Client: The target is the DNA-binding domain-containing protein of the bacterial methylated-DNA-[protein]-cysteine S-methyltransferase family: MRSDPFRTRVLAIVRAVPRGRLVTYGQVALLAGKRHGAREVGWIAHAGGEGIPWQRVVNRFGGLAAGFTGGREGHRMALRREGVRVGVDDRVDLGRYLWWPDARTRRRLGLGPGTNVCWEGNL

The starting design is an 85-residue minibinder: SEEEKKKVKEKLEKFKELVKTEGVPESEIEKEARKLAKYLFRRFGSVKAVMRLIAKIGPKAEKSKKDAEAVDYLEVAIYEVGMEQ

Predicted complex (target, then binder):
Amino acid sequence: MRSDPFRTRVLAIVRAVPRGRLVTYGQVALLAGKRHGAREVGWIAHAGGEGIPWQRVVNRFGGLAAGFTGGREGHRMALRREGVRVGVDDRVDLGRYLWWPDARTRRRLGLGPGTNVCWEGNL
Amino acid sequence: SEEEKKKVKEKLEKFKELVKTEGVPESEIEKEARKLAKYLFRRFGSVKAVMRLIAKIGPKAEKSKKDAEAVDYLEVAIYEVGMEQ
Repeated sequence: MRSDPFRTRVLAIVRAVPRGRLVTYGQVALLAGKRHGAREVGWIAHAGGEGIPWQRVVNRFGGLAAGFTGGREGHRMALRREGVRVGVDDRVDLGRYLWWPDARTRRRLGLGPGTNVCWEGNL
Repeated sequence: SEEEKKKVKEKLEKFKELVKTEGVPESEIEKEARKLAKYLFRRFGSVKAVMRLIAKIGPKAEKSKKDAEAVDYLEVAIYEVGMEQ
């Protein structure tokens, strides 16, 4: 029985997101090898998985998941426990919290070499 | 600036109209998404800044399934162009 390599990479990526930082479904999908796999990441998140910090995954607008344990309120509470500010509209500021793995983390996860020149504003 | 935000909204709407147009090949949609992503990077300097802007505009821009597809193409293009820079 073969494991699904995409699912395996998705889980590894989500596990790597630091406490208090966030990624989007589309970002995880791209890192895991599917350019348009955001819905598939959502399906993987819905199926669950023990010990996976799914609270750190939000939609591309910073929106919380209605399907999270306890609904959006459960997601909000989980994020607030990590020190993430959740607005009154149940959205988080991606400009503040969005995380991209550095080269060391990408190597550890077996991801492509990608550059991050513009990620943090190499200003 | 507010002028730049207005320009961004106009470009996003134009891109959304392209995605809604029947018969447009996916490769053209991806090409235009990348052009828009490059424009945004030149103006805002980082993936995080661009995604913050998209999140501010996005809920109003996502009024249909086709609008959601357009924003999905743009998000992927933003990450890909950011990785190439």

How does it sit?

Consultant: The structures and every change in binding are predictions, not measurements. The binder lies against the target mainly through its third and fourth helices. Helix 3 covers the target's Phe61 and the stretch from Arg91 to Leu98. Helix 4 runs past the target's Arg60, Thr24, His36, Arg35, Leu30 and Trp100.

Client: The first candidate changes the binder's valine 47 to phenylalanine and valine 76 to glutamine. What happens?

Consultant: The pair is predicted to weaken binding. In helix 3, Phe47 reaches the target's Trp100 and Leu123 but loses valine's backbone hydrogen bond with Cys118. In helix 4, Gln76 adds a hydrogen bond to the target's His36 backbone. Extra bulk may disturb the fit, though either mutation could be responsible.

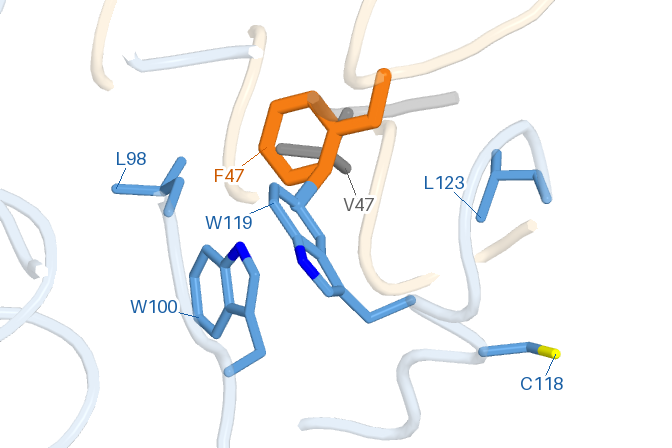
Valine 47 to phenylalanine near the target's Trp100, Cys118 and Leu123, with the old side chain gray, the new one orange and target residues blue. Dashes in these pictures mark polar contacts in a single prediction; some don't hold up in repeat predictions, and the text doesn't count them.

Client: And lysine 48 to glutamine?

Consultant: This is a better predicted binder and becomes the current lead. The lysine, in helix 3, forms a salt bridge with the target's Glu120 but sits near its positively charged Arg21. Neutral glutamine still rests against the target's Gly95 and Leu98, and hydrogen-bonds to the Leu98 backbone. That bond and the relief of repulsion probably outweigh the lost bridge.

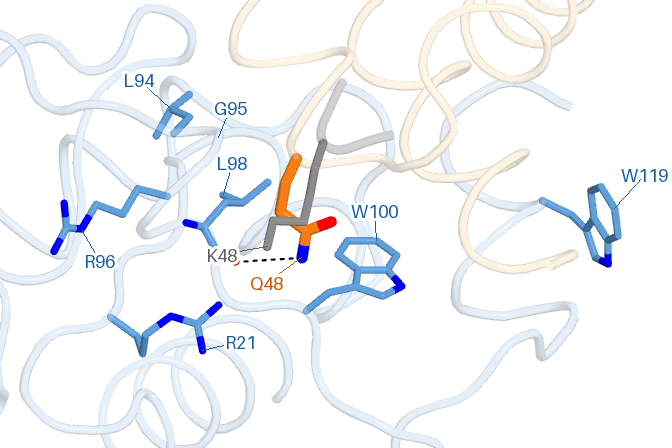
Lysine 48 to glutamine, with the target's Arg21, Gly95 and Leu98.

Client: What about methionine 51 to tyrosine with methionine 83 to tryptophan?

Consultant: That candidate is predicted to bind far worse. In the current lead, Met51 touches the target's Arg60, Leu94 and Leu98, and Met83 its Leu30 and Trp100. Rigid rings may not fit where flexible chains do, but the mutant has no reliable placement on the target, so its contacts cannot tell us.

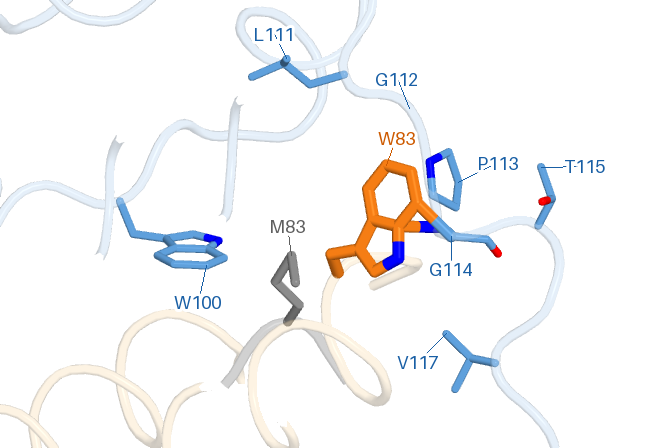
Methionine 83 to tryptophan, with the target's Trp100, Gly112 and Pro113.

Client: Suppose we change only valine 76 to threonine.

Consultant: Predicted binding is about the same. Threonine has nearly valine's shape, stays against the target's Arg35 and His36, and adds a hydrogen bond to the histidine. That bond may only repay the cost of taking a hydroxyl out of water. The current lead keeps valine.

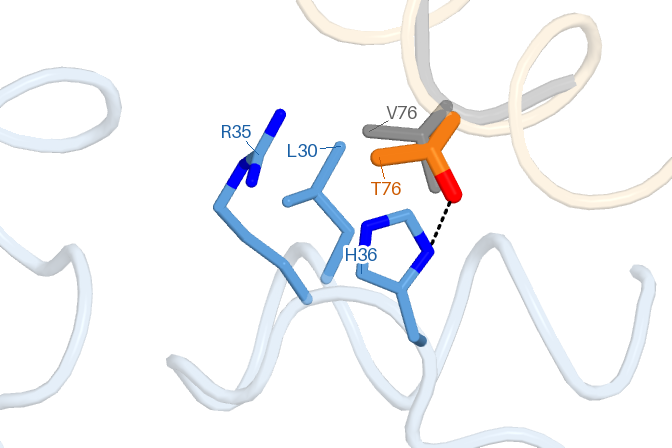
Valine 76 to threonine beside the target's Arg35 and His36.

Client: How do valine 71 to leucine and glycine 82 to alanine fare?

Consultant: Together they are predicted to strengthen binding, and both enter the current lead. Leu71 meets the target's Arg60 and Phe61, as valine does. Gly82 only grazes the target's Trp100, whereas alanine's methyl group sits against it. Both replacements also suit a helix better, so they may steady helix 4. Their shares cannot be separated.

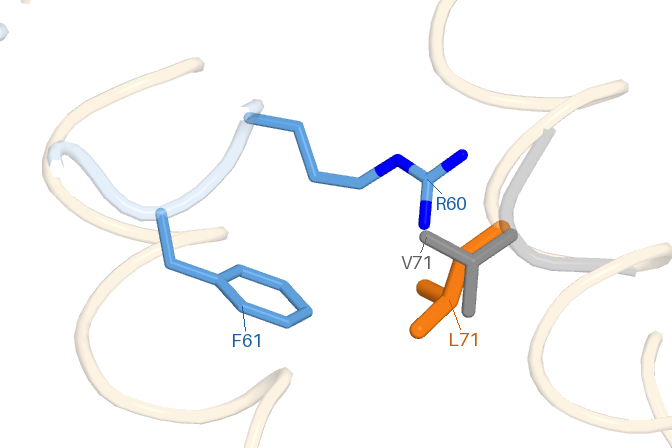
Valine 71 to leucine, with the target's Arg60 and Phe61.

Client: And methionine 51 to proline with glutamate 80 to tyrosine?

Consultant: The result is a far poorer predicted binder. Pro51 still touches the target's Leu94 and Leu98, but nearby binder residues lose their contacts with its Leu98 and Asp93. Tyr80 leaves the target's Leu30 and Arg35 for Trp119 and Asn122. Proline cannot donate a backbone hydrogen bond and may distort helix 3, though it is not tested alone.

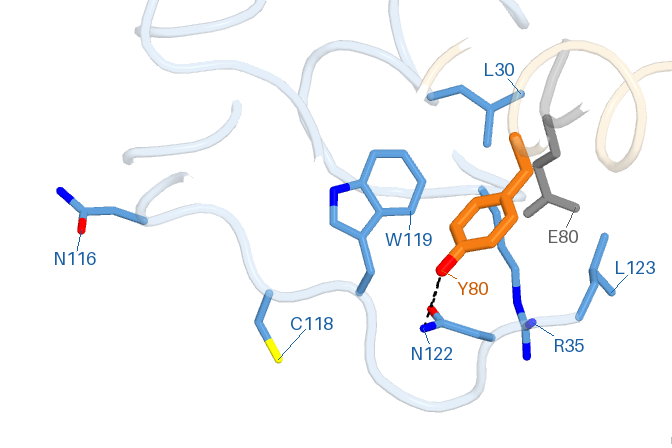
Glutamate 80 to tyrosine, with the target's Leu30, Arg35, Trp119 and Asn122.

Client: What comes of glutamate 30 to histidine and glutamate 84 to aspartate?

Consultant: They leave predicted binding essentially unchanged, and neither is kept. Position 30, in helix 2, trades a salt bridge with the target's Arg35 for a hydrogen bond to it. Position 84 has no lasting contact with either side chain.

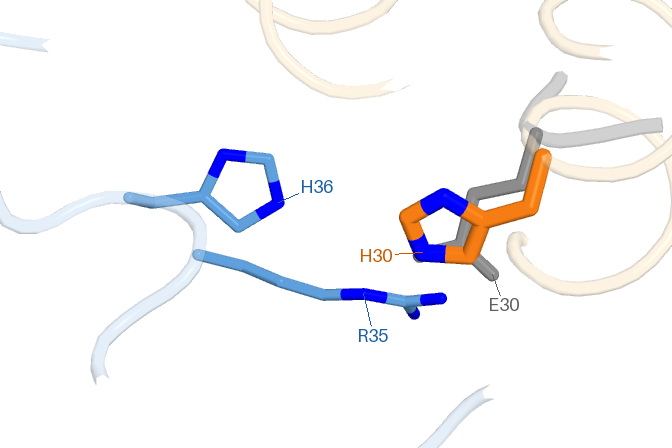
Glutamate 30 to histidine near the target's Arg35 and His36.

Client: What about glutamine 48 to lysine plus arginine 52 to lysine?

Consultant: This candidate is expected to be a weaker binder. Lys52 preserves the salt bridge to the target's Asp93. Lys48 bonds with the target's Glu120 and Arg96 backbone, but loses Leu98 and again brings positive charge near Arg21. Given the earlier single mutation there, position 48 is the likelier cause.

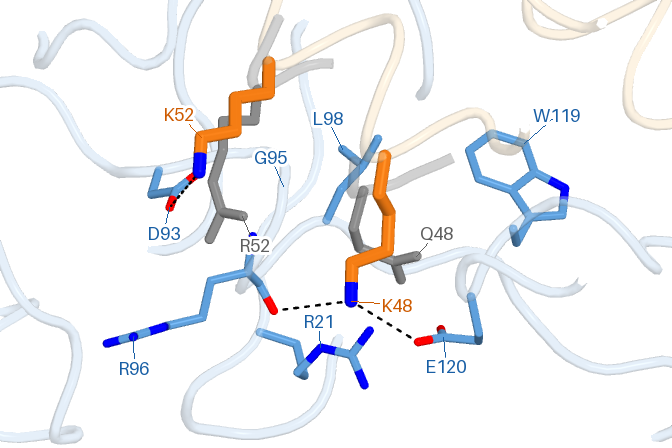
Glutamine 48 to lysine and arginine 52 to lysine, with the target's Arg21, Asp93, Leu98 and Glu120.

Client: How about lysine 9 to glutamate and isoleucine 54 to tyrosine?

Consultant: The pair is predicted to bind better, and the current lead takes both. In helix 3, isoleucine reaches only the target's Phe61, while tyrosine lies against Arg60 as well. An aromatic ring suits both a phenyl group and arginine's flat, charged end. Position 9, in helix 1, makes no steady contact, so tyrosine is the more plausible contributor, but Glu9 could help by making the binder more negative.

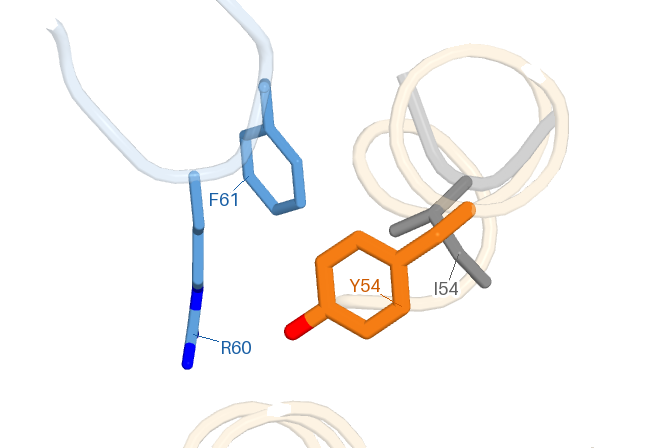
Isoleucine 54 to tyrosine, with the target's Arg60 and Phe61.

Client: And glutamate 30 to aspartate with tyrosine 54 to aspartate?

Consultant: These are predicted to weaken binding. Asp30 retains the salt bridge to the target's Arg35. Asp54 gains one with the target's Arg60 but leaves Phe61, and the binder's Glu62 loses its own bridge to Arg60. Opposite charge seems a poor substitute for the ring's packing, although both mutations may contribute.

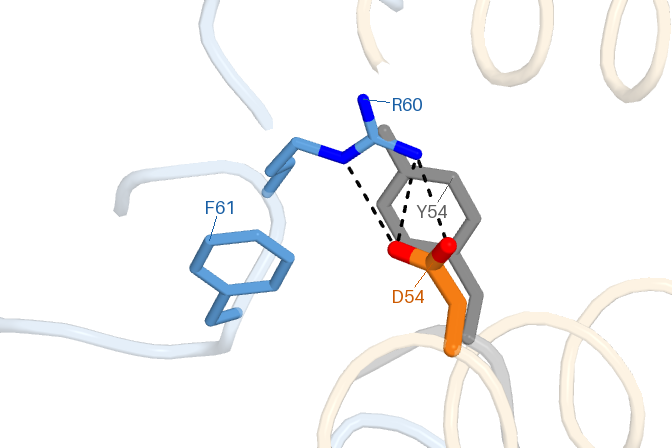
Tyrosine 54 to aspartate, with the target's Arg60 and Phe61.

Client: What do proline 59 to valine and glutamate 80 to tyrosine do?

Consultant: The candidate is expected to bind about as well as the current lead, which stays. Val59, in helix 3, keeps proline's contacts with the target's Phe61 and Arg91. Tyr80 gives up the salt bridge but this time remains against the target's Leu30 and Arg35. That tolerance points to Pro51 as the main problem in the earlier pairing.

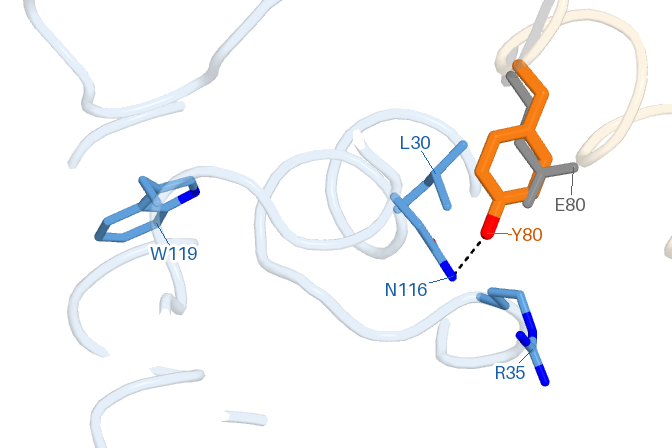
Glutamate 80 to tyrosine beside the target's Leu30 and Arg35.

Client: And proline 59 to histidine with alanine 68 to serine?

Consultant: Predicted binding hardly moves, so neither is adopted. His59 keeps the same neighbors and adds a hydrogen bond to the target's Arg91, with no evident benefit. Position 68, in helix 4, bonds to the target's Arg60 through its backbone, which serine supplies as well as alanine.

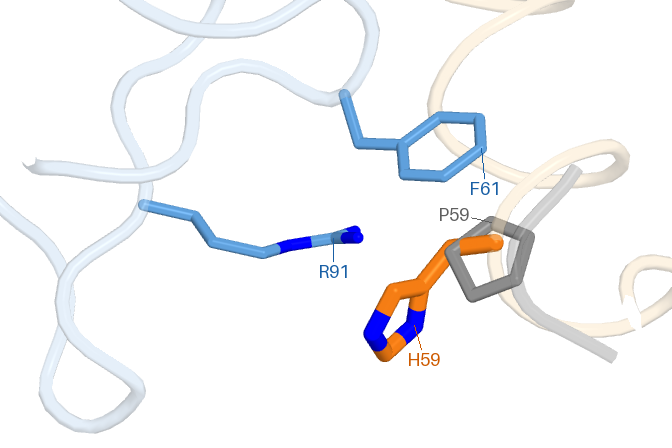
Proline 59 to histidine, with the target's Phe61 and Arg91.

Client: What about glutamate 30 to lysine with glutamate 84 to aspartate?

Consultant: Predicted binding is much the same, and the current lead stands. Lys30 replaces the salt bridge with a like charge beside the target's Arg35, while Asp84 stays clear of the target. Tolerating a charge reversal suggests that this bridge contributes little.

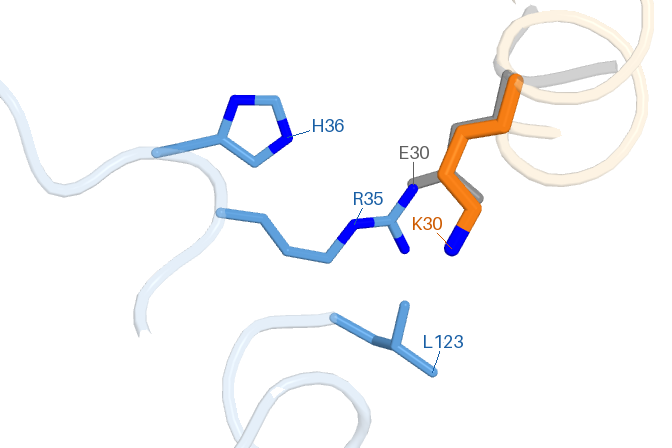
Glutamate 30 to lysine near the target's Arg35 and His36.

Client: And tyrosine 54 to arginine alone?

Consultant: That makes a far poorer predicted binder. The ring's packing against the target's Arg60 and Phe61 disappears, and a positive charge now faces Arg60. The binder's Val47, Met51 and Ala55 also lose hydrophobic contacts, suggesting that helix 3 loosens. This single mutation shows how sensitive position 54 is.

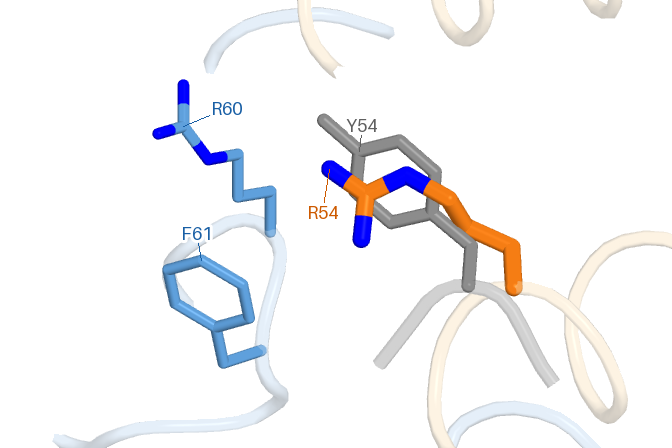
Tyrosine 54 to arginine, with the target's Arg60 and Phe61.

Client: How do alanine 55 to threonine and glutamate 75 to aspartate compare?

Consultant: They are predicted to bind worse than the current lead. Thr55 stays on the target's Phe61 and adds a backbone hydrogen bond with Arg91. The shorter Asp75 forms a salt bridge with the target's Arg60 but loses the hydrogen bond to Thr24. That lost reach may matter, as may the lower helix preference of both replacements.

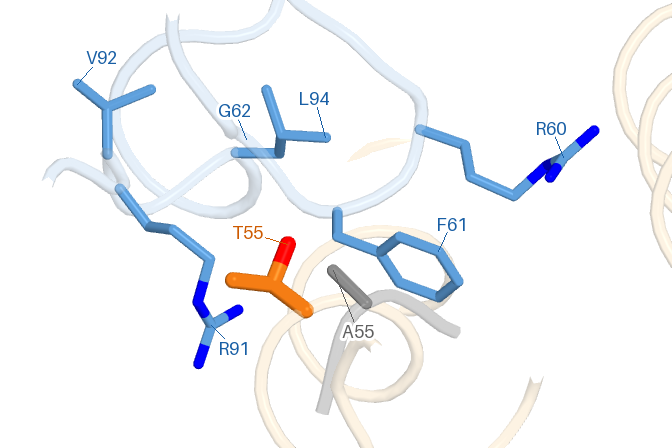
Alanine 55 to threonine, with the target's Phe61, Arg91 and Leu94.

Client: What about arginine 52 to lysine with glutamate 80 to valine?

Consultant: There is no appreciable change in predicted binding, and neither is carried forward. Lys52 maintains the bridge to the target's Asp93. Val80 still touches the target's Leu30, but Arg35 loses its bridges to both binder positions 30 and 80, again suggesting that they are dispensable.

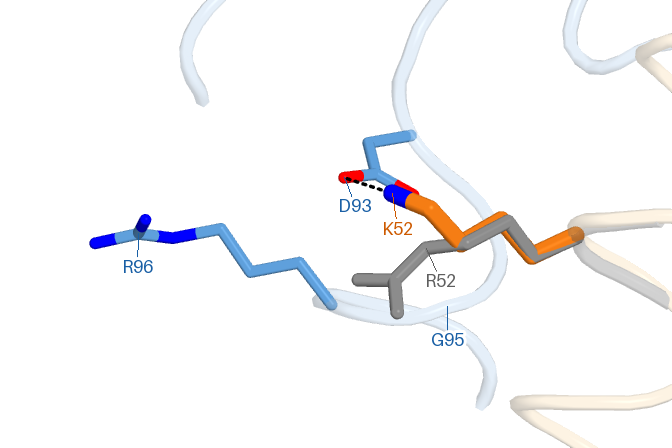
Arginine 52 to lysine, with the target's Asp93 and Gly95.

Client: And glutamate 62 to tryptophan with methionine 83 to isoleucine?

Consultant: This is expected to be a weaker binder. In the loop before helix 4, Glu62 pairs with the target's Arg60, whereas tryptophan finds no stable partner. Met83 reaches the target's Leu31, Trp100, Gly112 and Trp119; the shorter, branched isoleucine keeps only the first two. Either loss could explain the result.

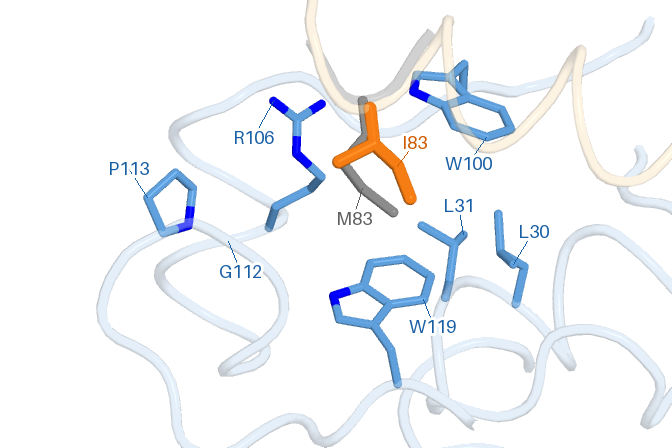
Methionine 83 to isoleucine, with the target's Leu31, Trp100, Gly112 and Trp119.

Client: What about glutamine 48 to lysine with proline 59 to alanine?

Consultant: The combination is predicted to weaken binding. Lys48 touches only the target's Gly95, losing the bond to Leu98, and the binder's Val47 loses contact with the target's Leu98 and Trp100. Ala59 keeps the target's Phe61 but not Arg91. Since position 59 tolerates other replacements, lysine is the stronger suspect.

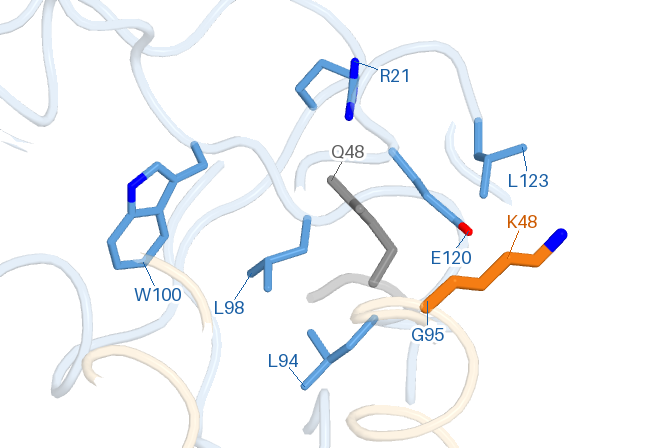
Glutamine 48 to lysine, with the target's Gly95, Leu98 and Trp100.

Client: Which design comes out best overall?

Consultant: The current lead, carrying Glu9, Gln48, Tyr54, Leu71 and Ala82. It is predicted to bind far better than the starting design, with a confidently modelled interface. Its sequence is: SEEEKKKVEEKLEKFKELVKTEGVPESEIEKEARKLAKYLFRRFGSVQAVMRLYAKIGPKAEKSKKDAEALDYLEVAIYEVAMEQ

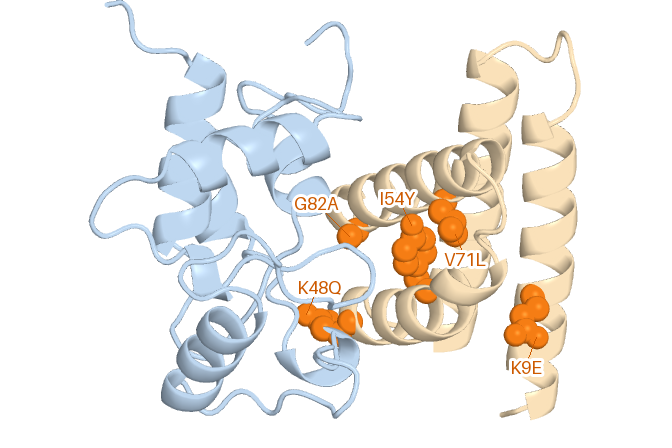
The final complex, with the target pale blue, the binder pale orange and side chains that differ from the start as orange spheres.

Client: So what does this target want from a binder?

Consultant: In helix 3, the predictions favor neutral glutamine at 48 for the target's Leu98 backbone, flexible methionine at 51 for its Leu94 and Leu98, and an aromatic ring at 54 for its Arg60 and Phe61. Either arginine or lysine at 52 pairs with the target's Asp93.

In helix 4, they favor Glu75 reaching the target's Thr24, Ala82 against its Trp100, and the long Met83 among its Leu31, Trp100 and Trp119. Leu71 arrives with Ala82, and much of this evidence comes from paired mutations. The binder's Tyr79 makes broad contact but is never varied.

Positions 30, 59 and 80 look tolerant. The predictions argue against lysine at 48, charge at 54, and probably proline or a bulky ring at 51. Above all, they discourage giving up close packing for an extra salt bridge or hydrogen bond.